# Side-chain requirements of a minibinder against QueH

The bacterial epoxyqueuosine reductase QueH presents a strand near its N-terminus whose backbone is available for pairing, with methionine, lysine and tryptophan side chains close by. A 75-residue minibinder covers this surface with a strand and a helix. All structures and statements about binding here come from computation, not experiment.

Target sequence: MNSRTWIPTGFSSFFSLTDYMIKEDGGWVPVMKLLLHICCAPDASYGVPAMQERFHVTGFFFNPNLHPGKEYERRLQATRQLQDFLPFALEVAGGGEKEWEEAVRGFEGEPEKGLRCETCIRMRLRRTAEEAKRLGIPAFCTVLTVSPKKDAAMVNRAGREEGERVGVFFVEADMKKNDGFRKSVEISKKLGIYRQNYCGCRYSAGRGHSSRYQAQRSGVSPVECPPLKYPRRKVP

Starting binder sequence: EDKILSITKRIVNGYLEIPITFEKDGQEGTVIFIVIDKGLSEEEKRELAREALEELVKRYELEGIDIDEAMKLLQ

Predicted structure:
């Protein structure tokens, strides 16, 4: 059996490599590379392998909402720890904290999934689309839809709109489908990976956990976002 | 015999998407063909759908497909 008849292990490998075709310079090319925005290691522990069924995945860590620096470092280090168990490249972008604060000004009192969260998510997806374009990666996606705490329709809309703005395809995914959140909990627990108990934003929920330095070590919690729907025809 | 089961075109937030569902060796599959450009005429969209169908047939080595006949499925 050679790789070409390989359709290998099932239709899934064949299909995942060519489920999307993008028109470029007079021809159609498969979408084989994907830049995957990563908010945290637990969501990535499910989202990376899920997308690797169809794509060559590079992770992208850009989360200007994370405060303070210790939480940022914990999440980044947990994501790098995940790389010890899952083979994927990781790009990291710092900065953006000032721009984030300016963008969410006036929305500090909004409820979760409200205007603050939408603005935050859109900023992160915009940068992800821009980075995909800079790297010559034709498509991007996000693990933000793993958590039941995120509005998948809003995340998908934001990703599609930001991708259109720069000419990069956003892959819609509903990563809570097929028990994605439960799987992310199981995987991250088995691997001993830091699990946070809030989105990392200083305005989240307005509780004393804004002093998450005090709530450290109790950080095992549900991760973010309901999944987005995958393309209708998944790997069998 | 292989088959084309459906061909559609739709505008989704500025993208032209052309999902084509087909059967190869008894297995059903779908490929979504995507054009990021805006402002396409209906004639241009139809021509892109034909190109997509031709690419699908070629890339997946579908047998027994009459392109003109299958294009009648376009909705």
């Amino acid at each position: 059996m050679n790789s070409r008849t390989w359709i290998p292990t099932g239709f899934s490998s064949f299909f995942s490599l060519t489920d999307y075709m993008i028109k470029e310079d007079g021809g159609w090319v498969p979408v084989m590379k994907l830049l995957l925005h990563i908010c945290c290691a637990p969501d990535a522990s499910y989202g990376v392998p899920a997308m690797q069924e169809r794509f060559h995945v590079t992770g992208f860590f850009f989360n200007p909402n994370l405060h303070p620096g210790k939480e940022y470092e914990r999440r980044l280090q947990a994501t790098r720890q995940l790389q010890d168990f899952l083979p994927f490249a990781l790009e990291v972008a710092g900065g953006g904290e000032k721009e984030w604060e300016e963008a969410v000004r006036g929305f500090e009192g909004e409820p979760e999934k409200g205007l603050r969260c939408e603005t935050c998510i859109r900023m992160r997806l915009r940068r992800t689309a821009e980075e995909a374009k800079r790297l010559g990666i034709p498509a991007f996606c996000t693990v933000l839809t793993v958590s039941p705490k995120k509005d998948a329709a809003m995340v998908n809309r934001a990703g599609r709109e930001e991708g259109e703005r720069v000419g990069v395809f956003f892959v819609e995914a509903d990563m809570k489908k097929n028990d994605g959140f439960r799987k992310s909990v199981e995987i991250s627990k088995k691997l001993g990976i830091y699990r946070q108990n809030y989105c990392g934003c200083r305005y989240s929920a307005g509780r004393g956990h804004s002093s998450r330095y005090q709530a450290q070590r109790s950080g095992v919690s549900p991760v973010e976002c309901p999944p987005l729907k995958y393309p209708r025809r998944k790997v069998p | 015999e292989d088959k084309i089961l459906s061909i559609t075109k739709r505008i989704v937030n500025g993208y032209l998407e052309i999902p084509i569902t087909f059967e190869k060796d008894g297995q059903e599959g779908t490929v979504i063909f995507i054009v990021i450009d805006k402002g396409l005429s209906e004639e241009e969209k139809r021509e892109l759908a034909r190109e997509a169908l031709e690419e699908l047939v070629k890339r997946y080595e579908l047998e027994g497909i009459d392109i003109d006949e299958a294009m009648k499925l376009l909705q």

Initially, I32 and I34 in the binder's fourth strand form backbone hydrogen bonds along target D19, M21 and K23. The binder's first helix lies over target W28, while its N13, Y15, I36 and K38 reach a patch comprising target R160, E164 and G167 to F169. Each candidate is compared with the parent sequence, the best design so far. All substitutions are in the binder.

## 1. Q27I/G29D/T30R/E51V

Q27I/G29D/T30R/E51V is predicted to bind much more weakly. In the parent sequence, strand positions 27, 29 and 30 only graze target F11 or D19, whereas helix residue E51 forms a salt bridge with target K23. Valine cannot supply that charge, but the candidate has no reliable placement, and the loss cannot be assigned to one substitution.

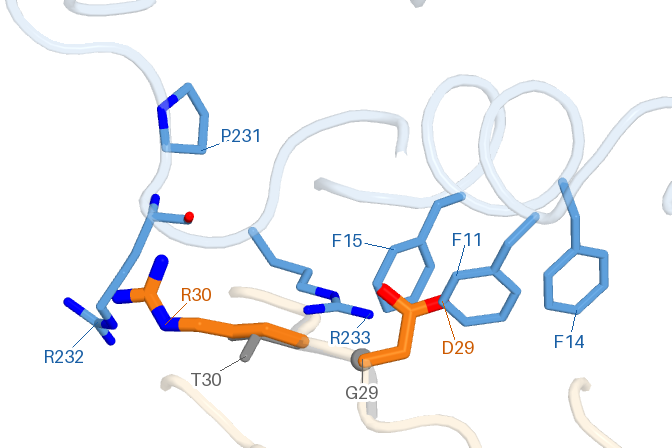
T30R and G29D laid onto the parent pose near target F11, F14, F15 and P231 to R233, with old side chains gray, new ones orange and target residues blue. These views use one predicted model apiece and draw its polar contacts as dashes; only those that persist from model to model count as bonds in the text.

## 2. Y60F

Y60F leaves predicted affinity about the same and is not retained. Although the binder shifts, either ring at this helix position only brushes target D19, suggesting that the hydroxyl contributes little.

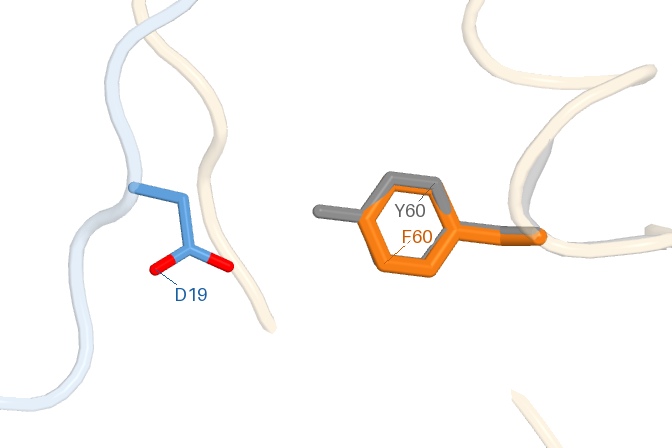
Y60F beside target D19, with the old binder laid onto the new pose.

## 3. I36V/K38N

I36V/K38N is expected to be a much stronger binder and becomes the parent sequence. Previously, strand residue I36 rested against target G167 and V168, and loop residue K38 formed a salt bridge with target E164. Neither replacement makes a persistent contact. Instead the binder moves, bringing its N13 against target F88 and A89 and its Y15 into a hydrogen bond with target Q52. Giving up the old contacts may allow a better overall fit, although the roles of the two substitutions cannot be separated.

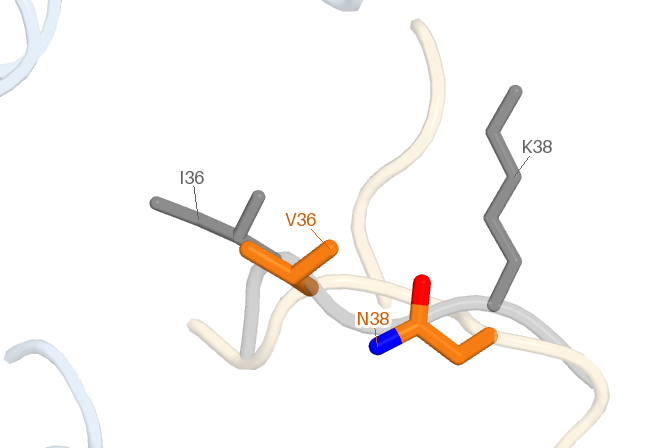
I36V and K38N, with the old binder laid onto the new pose.

## 4. Y15F

The calculation strongly disfavors Y15F. This tyrosine, in the binder's third strand, hydrogen-bonds to target Q52 and lies against H56 and P87. Phenylalanine, lacking the hydroxyl, settles on target V168 and F169, while binder N13 leaves target F88 and A89 for R160 and E164. The hydroxyl therefore appears to help hold the binder in its new orientation.

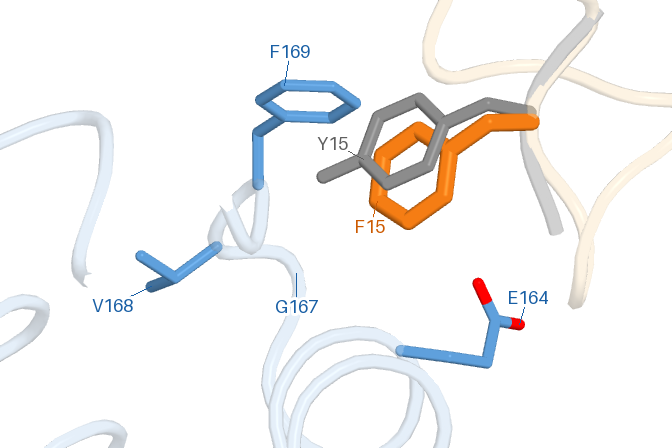
Y15F near target E164, G167, V168 and F169, with the old binder laid onto the new pose.

## 5. A52W

A52W is expected to reduce affinity greatly. The small helix residue A52 sits directly against target W28, and with tryptophan there the binder cannot be placed with confidence. A bulky indole probably does not fit the space occupied by a methyl group.

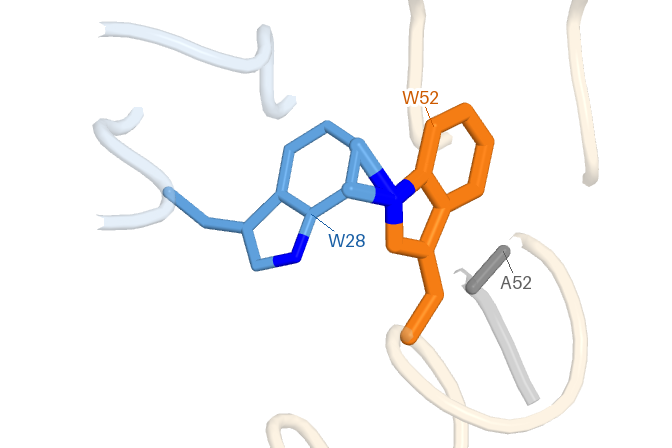
A52W beside target W28.

## 6. L40Y

L40Y is predicted to bind more tightly and is carried forward. Neither side chain at this loop position consistently touches the target, so the benefit is presumably indirect. Binder V36 gains contact with target P87 and binder L48 with target K23, while binder I34 loses contact with target Y20.

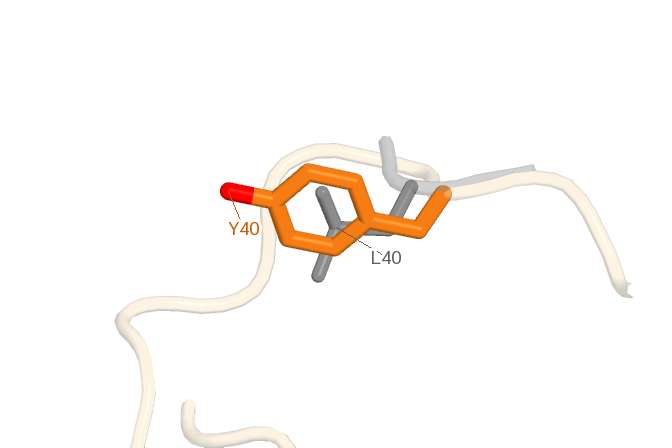
L40Y, with the old binder laid onto the new pose.

## 7. F22L/E28F/F33Q/E61R

F22L/E28F/F33Q/E61R is expected to be a weaker binder. As the binder shifts, position 22 exchanges target W6 for F14, the new F28 skims target F14 and F15, and position 61 loses a marginal contact with target M1. Strand residue Q33 still meets target M21 and W28, but a polar amide may suit these nonpolar partners less well than a phenyl ring. Its share of the loss is not isolated.

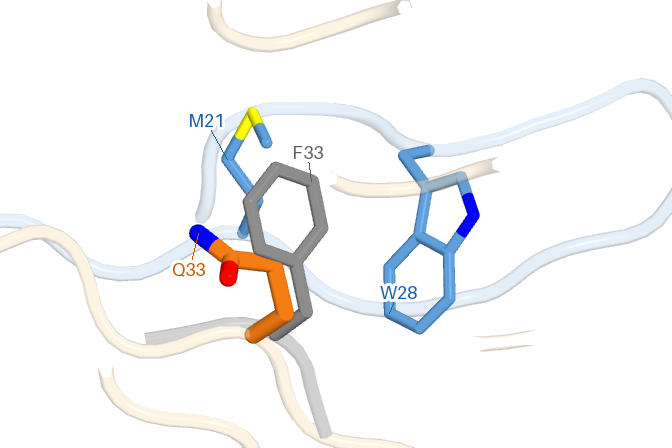
F33Q beside target M21 and W28.

## 8. V12E/K58R/Y60F/E61N

V12E/K58R/Y60F/E61N is expected to enhance affinity, and all four substitutions join the parent sequence. Positions 12 and 58 have no lasting target contact before or after. Position 60 trades packing against target W6 for a glancing approach to D19, and position 61 no longer grazes target M1. These contacts do not explain the gain.

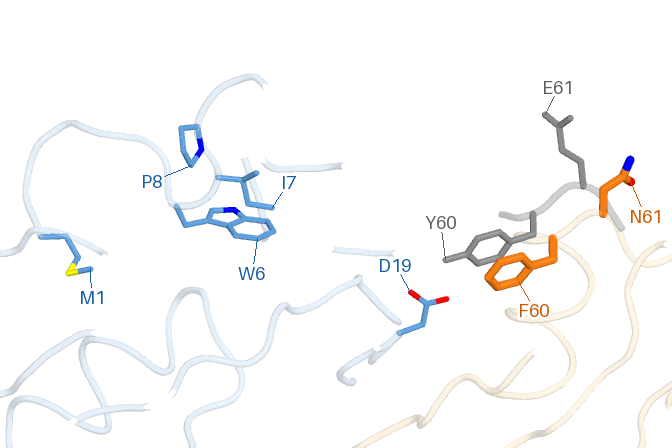
Y60F and E61N with target M1, W6, I7, P8 and D19.

## 9. Y15L/E51W

Y15L/E51W is predicted to bind far more weakly, and no dependable complex emerges. Leucine cannot reproduce the hydrogen bonds from binder Y15 to target Q52 and the P87 backbone, and tryptophan cannot form the salt bridge to target K23. Either loss, or both, could be responsible.

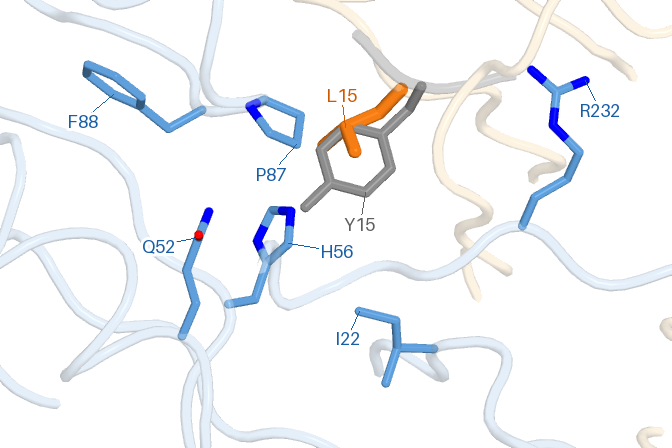
Y15L among target I22, Q52, H56, P87, F88 and R232.

## 10. I34S

I34S is strongly disfavored by the calculation. Serine preserves the backbone hydrogen bonds to target M21 and K23 but gives up the packing of isoleucine against target I22 and H56. Binder N13 also loses its backbone hydrogen bond to target F88, and binder Y15 and V36 part from target H56 and P87, respectively. Nonpolar bulk here seems to support the surrounding interface in a way that strand pairing alone cannot.

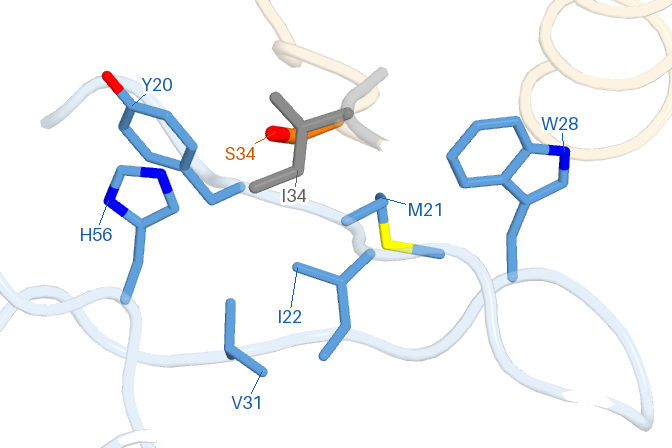
I34S with target Y20, M21, I22, W28, V31 and H56.

## 11. I34T/V36P/E54K/F60Y

A much weaker binder is expected from I34T/V36P/E54K/F60Y. Binder T34 keeps the strand pairing, touches target Y20 and adds a hydrogen bond to the M21 backbone, but no longer engages target I22 or H56. Binder P36 scarcely reaches target P87, position 54 still lacks a stable partner, and binder Y60 hydrogen-bonds to target D19. The added polar contacts apparently fail to offset the lost packing, which agrees with I34S without singling out I34T.

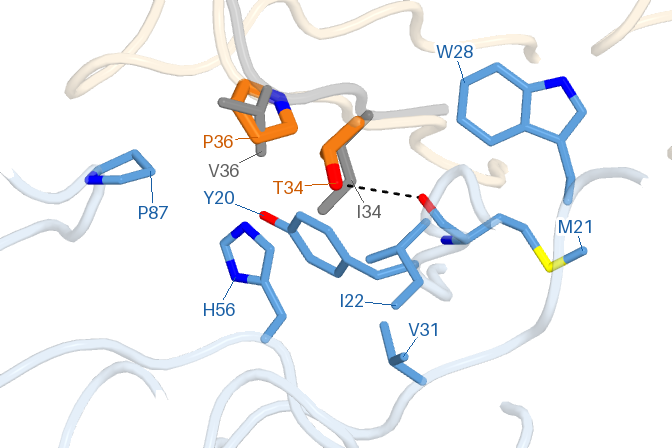
I34T and V36P with target Y20, M21, I22, W28, V31, H56 and P87.

## 12. F33Y

F33Y is predicted to bind about as tightly as the parent sequence, which stays in place. Either ring lies against target M21 and W28, so the extra hydroxyl seems to be tolerated without benefit.

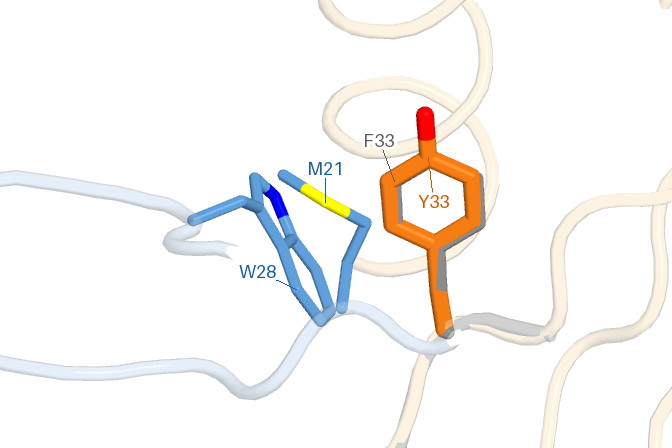
F33Y beside target M21 and W28.

## 13. N13D/V35G/R59F/F60N

N13D/V35G/R59F/F60N is expected to reduce affinity sharply. In the parent sequence, N13 engages target F88 and A89, V35 meets target K23, R59 lies on target M21, and F60 brushes target D19. The candidate's position is too uncertain to assign new contacts. Glycine may loosen the pairing strand and aspartate may bring charge to a nonpolar patch, but neither is tested alone.

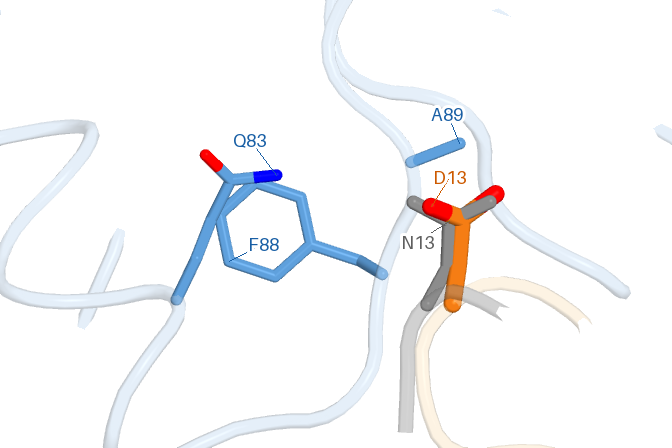
N13D near target Q83, F88 and A89.

## 14. G29Q

G29Q is predicted to bind much more weakly. Neither residue at this strand position holds a target contact, yet the binder shifts and its V31 separates from target M21. Glycine may permit a local geometry that glutamine cannot, although the contacts do not establish this.

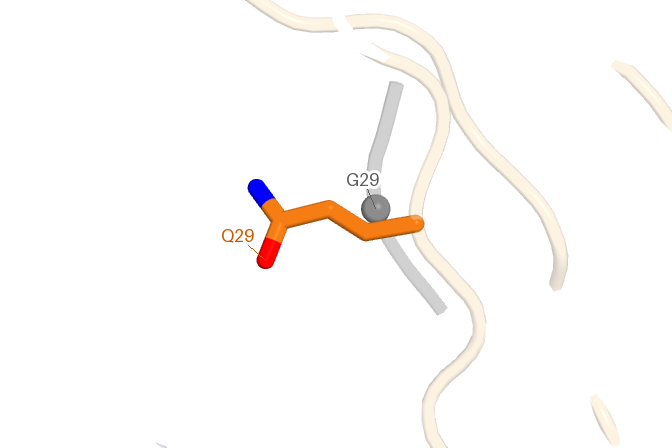
G29Q in the binder.

## 15. E12P/Q27E

The calculation heavily disfavors E12P/Q27E. Neither strand position has a regular target partner beforehand, and afterward P12 only grazes target E164. The binder moves, so that its I34, V35 and V36 meet target F169, W28 and I22, respectively, while its N13 loses target F88 and A89. Proline may distort the adjoining loop, though an effect of Q27E cannot be excluded.

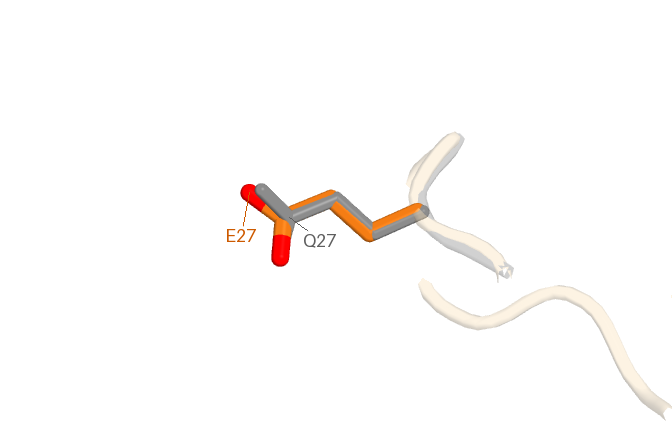
Q27E, with the old binder laid onto the new pose.

## The resulting design and what the target favors

The best design is candidate 8, which carries V12E/I36V/K38N/L40Y/K58R/Y60F/E61N relative to the start. Its interface is modelled with confidence, and it is predicted to bind far more tightly than the starting binder.

Final binder sequence: EDKILSITKRIENGYLEIPITFEKDGQEGTVIFIVVDNGYSEEEKRELAREALEELVRRFNLEGIDIDEAMKLLQ

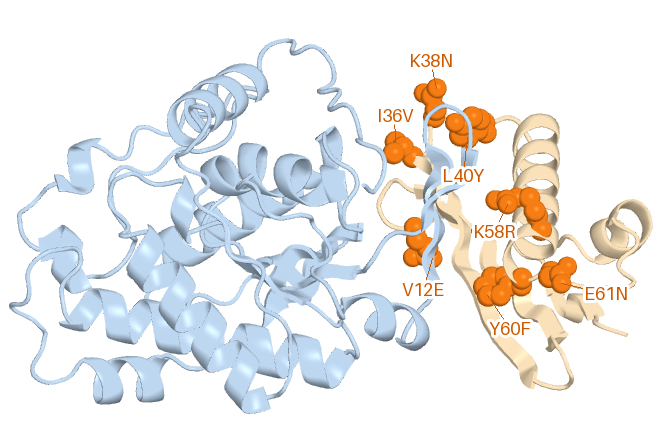
The final complex, with the target pale blue, the binder pale orange and side chains that differ from the start as orange spheres.

The predictions favor a nonpolar binder strand, V31 to V36, paired through I32 and I34 with the backbone of target D19, M21 and K23. They prefer isoleucine at position 34 against target I22 and H56, and accept phenylalanine or tyrosine at 33 over target M21 and W28. On one flank, they favor tyrosine at 15, hydrogen-bonded to target Q52 and the P87 backbone, with binder N13 against target F88 and A89. On the other, the favored helix has a small alanine at 52 and E55 against target W28, L48 and an acidic E51 at target K23, and R59 over target M21. V36 with N38, and Y40, appear to help mainly through how the binder sits.

The calculations argue against bulk at position 52, small polar residues at 34, removal of the Y15 hydroxyl and glutamine in place of G29. They also disfavor substitutions that draw the binder away from target P87 to A89 and back toward the patch around target E164 and F169.